Mutating a minibinder against the copper chaperone PCu(A)C

Target, PCu(A)C from Nevskia (possibly one domain of the protein): MPSRLTAACLAFATLLPFAASAHDYTTGKMKVLHPWTDPTPAGTASAPLRLRIVEIQADDRLLAAETPVAARIEVIPAAGDAEPGIALINGQDLKLGDEDARGGARLRLHGINTQLFFGREYPLNLHFAKAGMVEAGLIISDPE

Starting binder, 80 residues: SVREIIDGYREIADLLEEVFESGEFLGFTSKDFELLDRVAHGMAAVLNDPEIGFTEEEREEYIEVLRKFMRLFLEIMRRN

The predicted pose of the binder on its target:
């Protein structure tokens, strides 16, 4: 990343310590990047949940997730995967989204219980078979 | 001050736009994306902090800066 951009980002990341440390990653076996979903009008029941997991240093599986803004989160395994959850493969980034999902693996919010406004952030807990529970932040973002 | 916060995040969004237009984002590492993600969470935290006294005009300006940053960041991530 260019040094001017890096310096500007670091200045703001260090001035806002709550934001800097709130949703980084687990104990060094992986990094969960930017969980997000679209803004939803009142009455929307379901939405995709998108995120990336990078620097995966050991095989693992994402088994479950929770957030207070939805009744449940569906963990949809890749096509042909006989094991529960979504596989994390040592040395391979995991991209959970529409067009980049390996074998159709994805996450979906169900029973959304509040209007999701752009720029809001909510707790998101991810449960891995080996890494255990990872606390993250779900940001409401505009895809366009 | 609120003005300094808005102007600082606008500079970040503008620099990210330059990187996007030049294609320089193709060399980004996981550390670079981690730092951008911390900025995204910081912007969300500021927007939702009741102690920050945005005027209506300042809040609208801040939201526009946040939208610019998020669109660039998400697109850069998608392309990597």
């Amino acid at each position: 990343m260019p040094s001017r951009l890096t310096a500007a980002c670091l200045a703001f990341a260090t001035l806002l310590p709550f934001a800097a440390s709130a949703h980084d990653y687990t104990t060094g076996k992986m990094k969960v990047l930017h969980p997000w979903t679209d803004p939803t009008p009142a009455g929307t029941a379901s939405a995709p949940l998108r995120l990336r997991i990078v620097e995966i240093q050991a095989d693992d599986r994402l088994l479950a997730a929770e957030t207070p803004v939805a009744a449940r989160i569906e963990v949809i395994p890749a096509a042909g995967d006989a094991e529960p959850g979504i596989a994390l493969i040592n040395g391979q980034d995991l991209k959970l989204g529409d067009e980049d999902a390996r074998g159709g693996a994805r996450l979906r919010l169900h029973g959304i219980n509040t209007q999701l406004f752009f720029g809001r952030e909510y707790p998101l807990n991810l449960h891995f078979a080996k890494a255990g529970m990872v606390e993250a932040g779900l940001i409401i973002s505009d895809p366009e | 001050s609120v003005r300094e916060i808005i102007d600082g995040y606008r500079e970040i969004a503008d620099l990210l736009e330059e990187v996007f237009e030049s294609g320089e984002f193709l060399g980004f590492t996981s550390k670079d994306f981690e730092l951008l993600d911390r900025v995204a969470h910081g912007m969300a935290a500021v927007l939702n902090d009741p102690e920050i006294g945005f005027t209506e005009e300042e809040r609208e300006e801040y939201i526009e800066v946040l939208r610019k940053f998020m669109r660039l960041f998400l697109e850069i991530m998608r392309r990597n």

The site combined the target's helical N-terminal stretch with strands and loops around His34, Phe118, Glu121 and Ile139. The binder's first helix lay along the N-terminal stretch, its third met the strands and loops, and its second reached both. Nothing was tested at the bench, and all structures and binding effects are computed predictions. Each variant was made from the best design so far, the incumbent, and compared with it.

Variant 1. In the computational screen, Asp37Ser was predicted to weaken binding. Asp37, in the binder's second helix, had rested against target His34 and hydrogen-bonded to both its backbone and side chain. Serine bonded to target Asp24 instead, and binder Ser30 lost its hydrogen bond to target Glu55. The longer, charged aspartate probably suited His34 better, and it was retained.

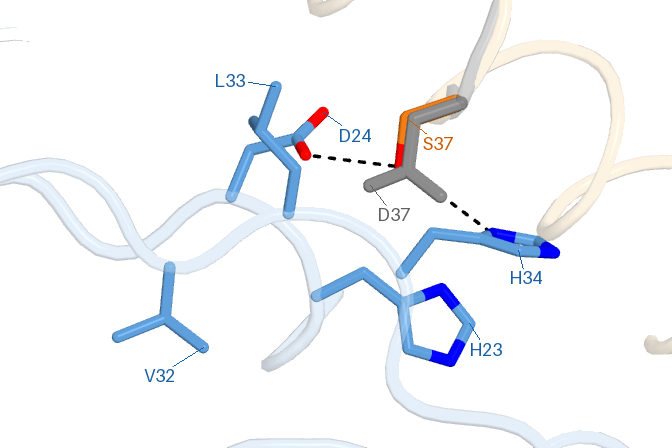
Close-up of Asp37Ser near target Asp24 and His34, with the old side chain gray, the new one orange and target residues blue. Here and below, any dashes link polar atoms that lie close in one sampled model; only those that persist from model to model count as bonds in the text.

Variant 2. When Ala44Val was modeled, the complex was stabilized. Alanine in the second helix had only grazed target Gly119 and Glu121, whereas valine sat against Glu121 and Ile139, apparently filling spare room with nonpolar surface. Binder Glu11 also gained a salt bridge to target Arg4. This variant became the incumbent.

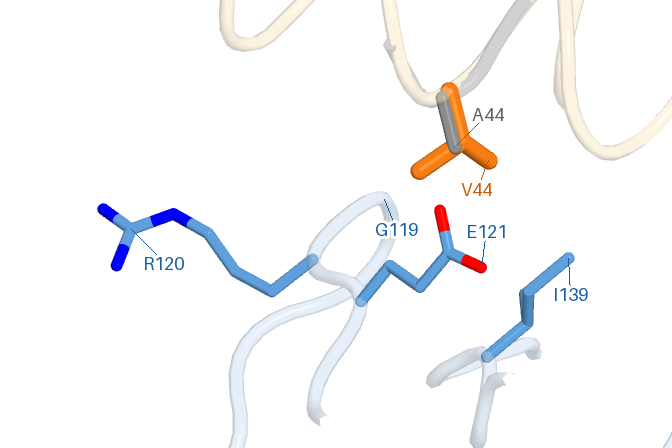
Close-up of Ala44Val with target Gly119, Arg120, Glu121 and Ile139.

Variant 3. Against that baseline, Val44Trp sharply lowered predicted affinity. Valine had fitted against target Glu121 and Ile139, but the tryptophan variant could not be placed reliably, so its contacts were unknown. The large indole ring probably exceeded the available space. Val44 stayed.

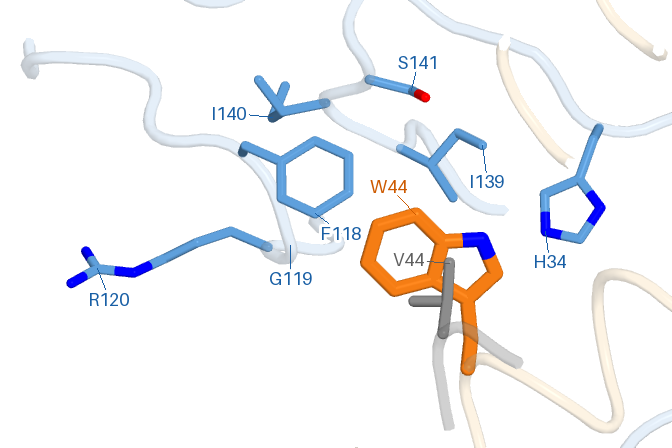
Close-up of Val44Trp with target Phe118, Gly119, Arg120 and Ile139.

Variant 4. Introduced into the incumbent, Met77Arg produced a large loss in predicted binding. Met77, in the third helix, had lain against target His34 and Arg52, with a backbone hydrogen bond to the latter. No trustworthy arrangement emerged for the mutant. Repulsion from Arg52 was a plausible cause, and methionine was kept.

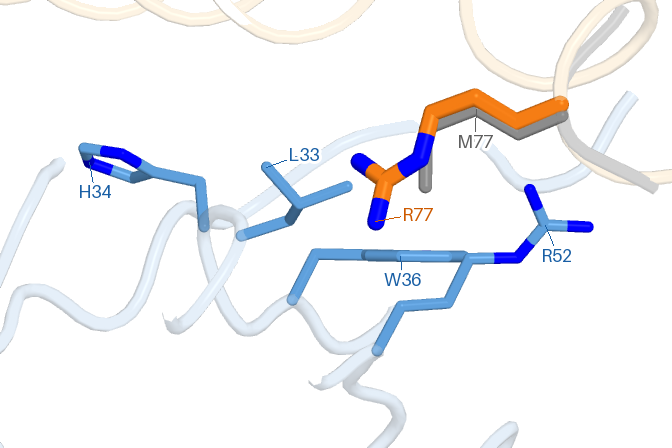
Close-up of Met77Arg with target Leu33, His34, Trp36 and Arg52.

Variant 5. His41Trp was predicted to strengthen binding. Histidine in the second helix had hydrogen-bonded to target Glu121 and touched Ile139. Tryptophan gave up that bond but spread across target His23, Glu121, Gly137 and Ile139, suggesting that broad aromatic contact was worth more here. Among other shifts, binder Lys31 gained a salt bridge to target Glu55, while the bridge from binder Glu11 to target Arg4 disappeared. Trp41 joined Val44 in the incumbent.

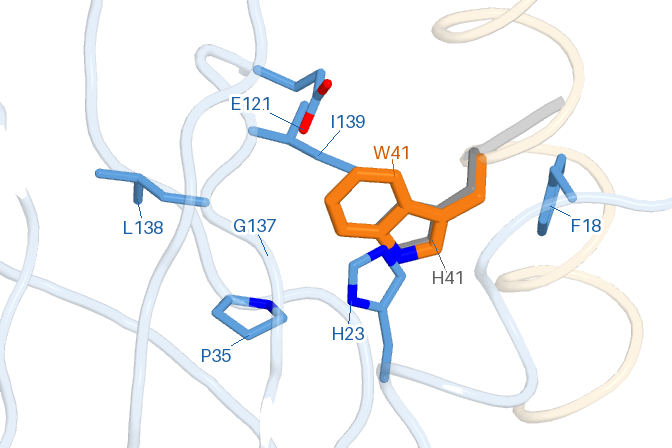
Close-up of His41Trp with target His23, Glu121, Gly137 and Ile139.

Variant 6. With Val44Leu, the modeled complex was strongly destabilized. Leucine kept valine's contact with target Ile139 but not with Glu121. Binder Leu47 and Asn48 also came away from target Gly119, and binder Ile63 from target Phe118. The longer side chain may have propped the binder off this loop, which would fit a space larger than alanine but too tight for leucine or tryptophan. Valine remained.

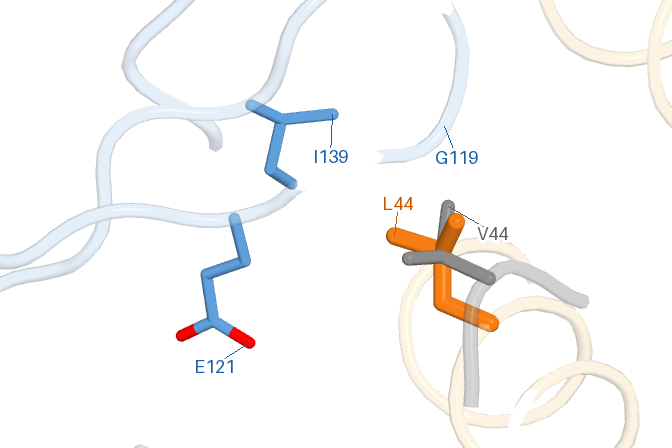
Close-up of Val44Leu with target Gly119, Glu121 and Ile139.

Variant 7. Retried with the Trp41 incumbent as the baseline, Met77Arg greatly lowered computed affinity. This time a structure could be read: methionine's contact with target His34 and its backbone bond to Arg52 were gone, and arginine lay against target Trp36 and Arg52. The two positive charges were close together, supporting the idea of repulsion. Met77 was again kept.

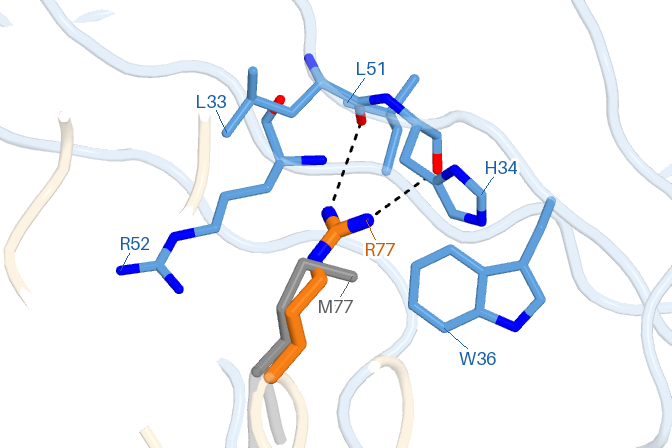
Close-up of Met77Arg with target His34, Trp36, Leu51 and Arg52.

Variant 8. Leu66Met produced essentially no net change in predicted binding. Both side chains reached from the third helix to target Phe118, whose ring seemed to accept either nonpolar partner. The incumbent kept leucine.

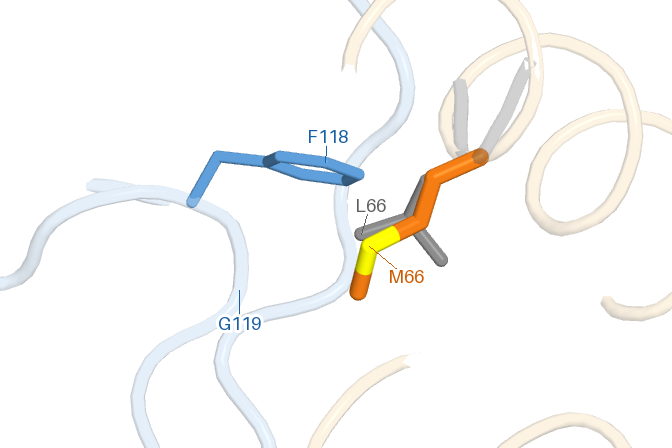
Close-up of Leu66Met with target Phe118 and Gly119.

Variant 9. In the screen, Lys31His was predicted to leave binding about the same. The binder's lysine, early in the second helix, had formed a salt bridge with target Glu55, which histidine only brushed. The bridge therefore seemed to add little overall, as is common for solvent-exposed charge pairs. The mutation was not carried forward.

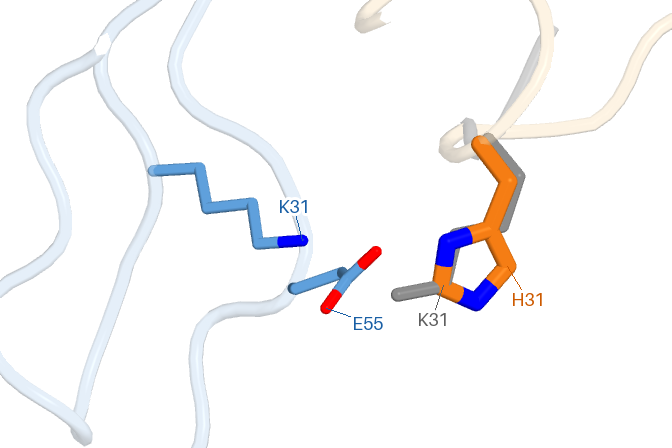
Close-up of binder Lys31His with target Lys31 and Glu55.

Variant 10. When Leu36Lys was modeled, the complex was severely destabilized. Leu36, in the second helix, had made nonpolar contact with target Met1, and the lysine variant gave no dependable binding geometry. A charge may have been costly in this hydrophobic spot, or may have disturbed the binder's own fold. Leucine stayed.

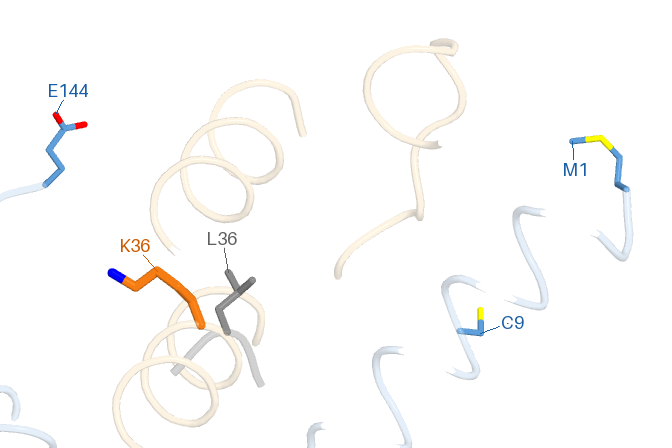
Close-up of Leu36Lys with target Met1, Cys9 and Glu144.

Variant 11. Relative to the incumbent, Asp32Met lowered predicted affinity. Aspartate in the second helix had touched target Met1 and hydrogen-bonded to its backbone. Methionine could not make that bond and met target Cys9 instead. The first helix's contacts also shifted, with binder Tyr9 leaving target Phe12 and Leu16. Asp32 probably helped position the target's N-terminus, and it was retained.

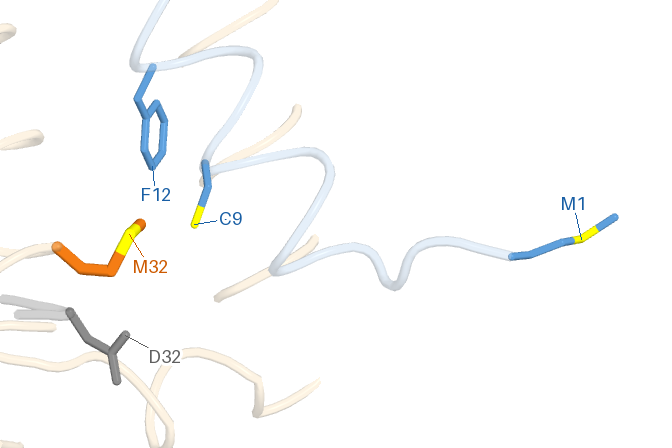
Close-up of Asp32Met with target Met1, Cys9 and Phe12.

Variant 12. Placed in the incumbent, Phe73Tyr produced a loss in computed binding. Either ring, projecting from the third helix, lay against target His34, and the small shifts near the binder's C-terminus did not clearly explain the result. The added hydroxyl may have been partly buried without a partner. Phenylalanine was kept.

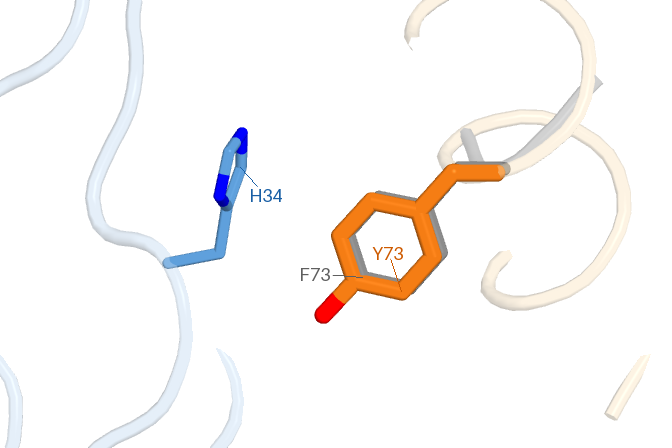
Close-up of Phe73Tyr with target His34.

Variant 13. Ile63Val was predicted to leave binding roughly unchanged. Valine preserved isoleucine's contact from the third helix to target Phe118, so the extra carbon appeared dispensable. The incumbent kept Ile63.

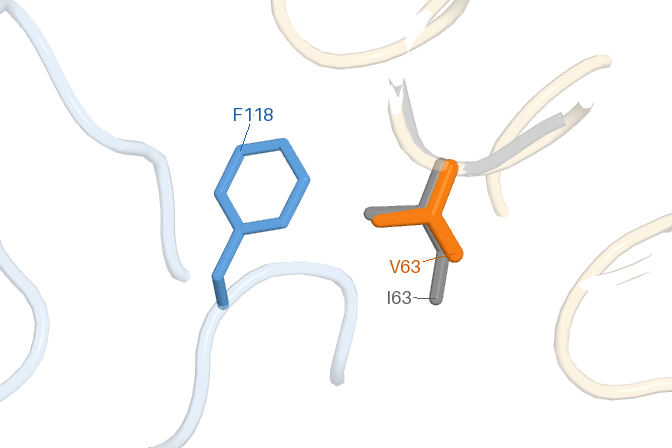
Close-up of Ile63Val with target Phe118.

Variant 14. With Arg38Asn, the modeled complex was stabilized. Arginine in the second helix had leaned on target Ala13, whereas asparagine made no lasting target contact, so the local contacts did not explain the gain. Farther away, binder Arg67 gained a hydrogen bond to the backbone of target Pro143, and binder Met70 reached target Ser141. Removing the long, charged side chain may have let the binder settle differently. Asn38 entered the incumbent.

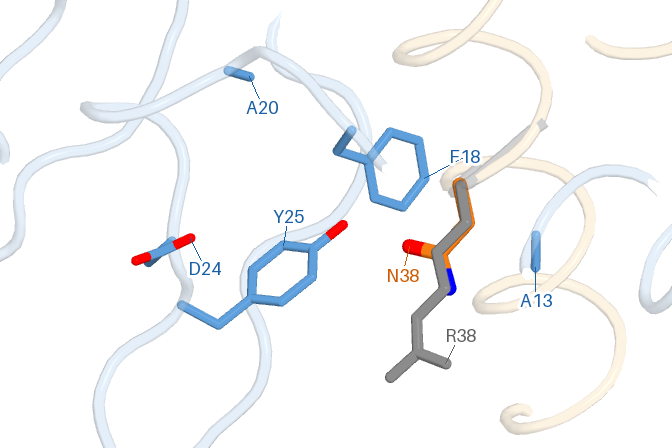
Close-up of Arg38Asn with target Ala13, Ala20, Asp24 and Tyr25.

Variant 15. Against this baseline, Arg78Glu kept predicted affinity about level. Arginine, near the end of the third helix, had only skimmed target Lys95. Glutamate made a backbone hydrogen bond to Lys95 but sat near the like charge of target Glu99, and binder Asn80 lost its own bond to Lys95. These changes may have offset one another. Arg78 stayed.

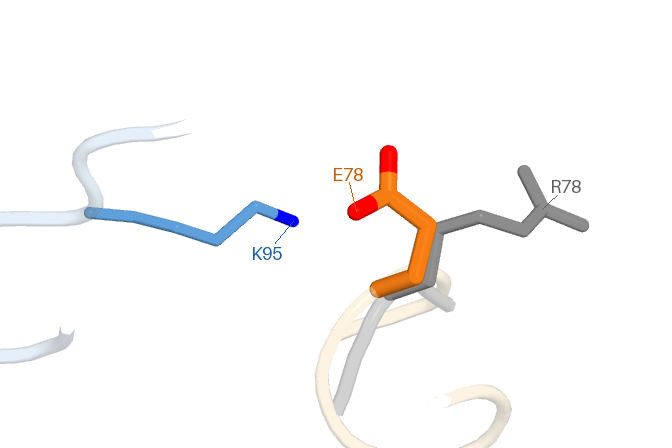
Close-up of Arg78Glu with target Lys95.

Variant 16. Introduced into the incumbent, Asn38Val produced a loss in predicted binding. Where asparagine had no persistent partner, valine lightly touched target Ala13, Ala20 and Asp24. Binder Asp37 now lay near the like charge of target Asp24, and binder Arg67 exchanged its contacts with target Pro143 for a salt bridge to Asp142. Shortening the original arginine was apparently not enough, and a small polar residue may suit this position better. Asn38 was retained.

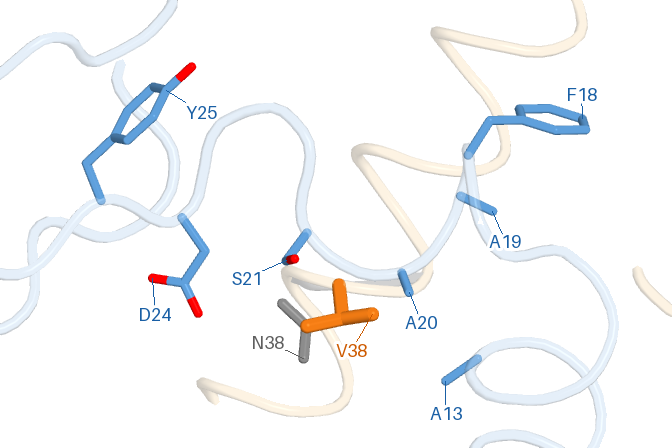
Close-up of Asn38Val with target Ala13, Ala20, Asp24 and Tyr25.

The best design carried Ala44Val, His41Trp and Arg38Asn. It was predicted to bind far better than the starting binder, with a confidently modeled interface.

Final binder: SVREIIDGYREIADLLEEVFESGEFLGFTSKDFELLDNVAWGMVAVLNDPEIGFTEEEREEYIEVLRKFMRLFLEIMRRN

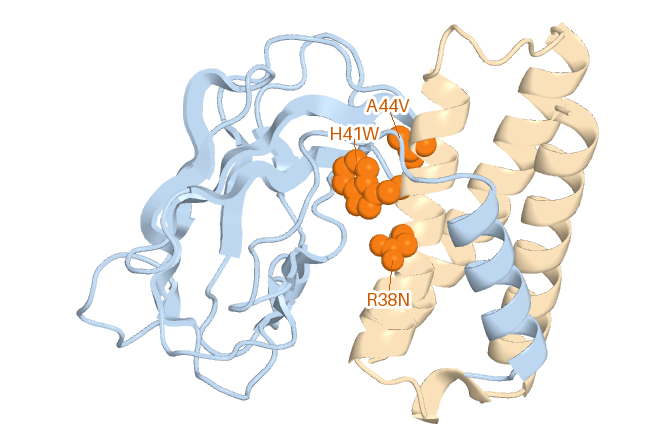
The whole final complex, with the target pale blue, the binder pale orange and side chains that differ from the start as orange spheres.

For this target, the predictions favored closely sized packing over its Glu121 and Ile139: a broad aromatic at binder position 41 and a compact valine at 44. Around target His34, they favored aspartate for hydrogen bonding at binder position 37, phenylalanine at 73 and uncharged methionine at 77. Target Met1 was best served by binder Asp32 at its backbone and nonpolar Leu36 alongside. Small, polar asparagine was preferred at 38, despite making no sustained contact.

Target Phe118 tolerated conservative nonpolar swaps at binder positions 63 and 66, and the charge changes at 31 and 78 mattered little. Binder Tyr9, Ile12, Leu15 and Leu35 also covered the target's N-terminal helix, but were not varied. The predictions argued against side chains larger than valine at 44, positive charge at 36 or 77, a ring hydroxyl at 73, and giving up the aspartates at 32 and 37.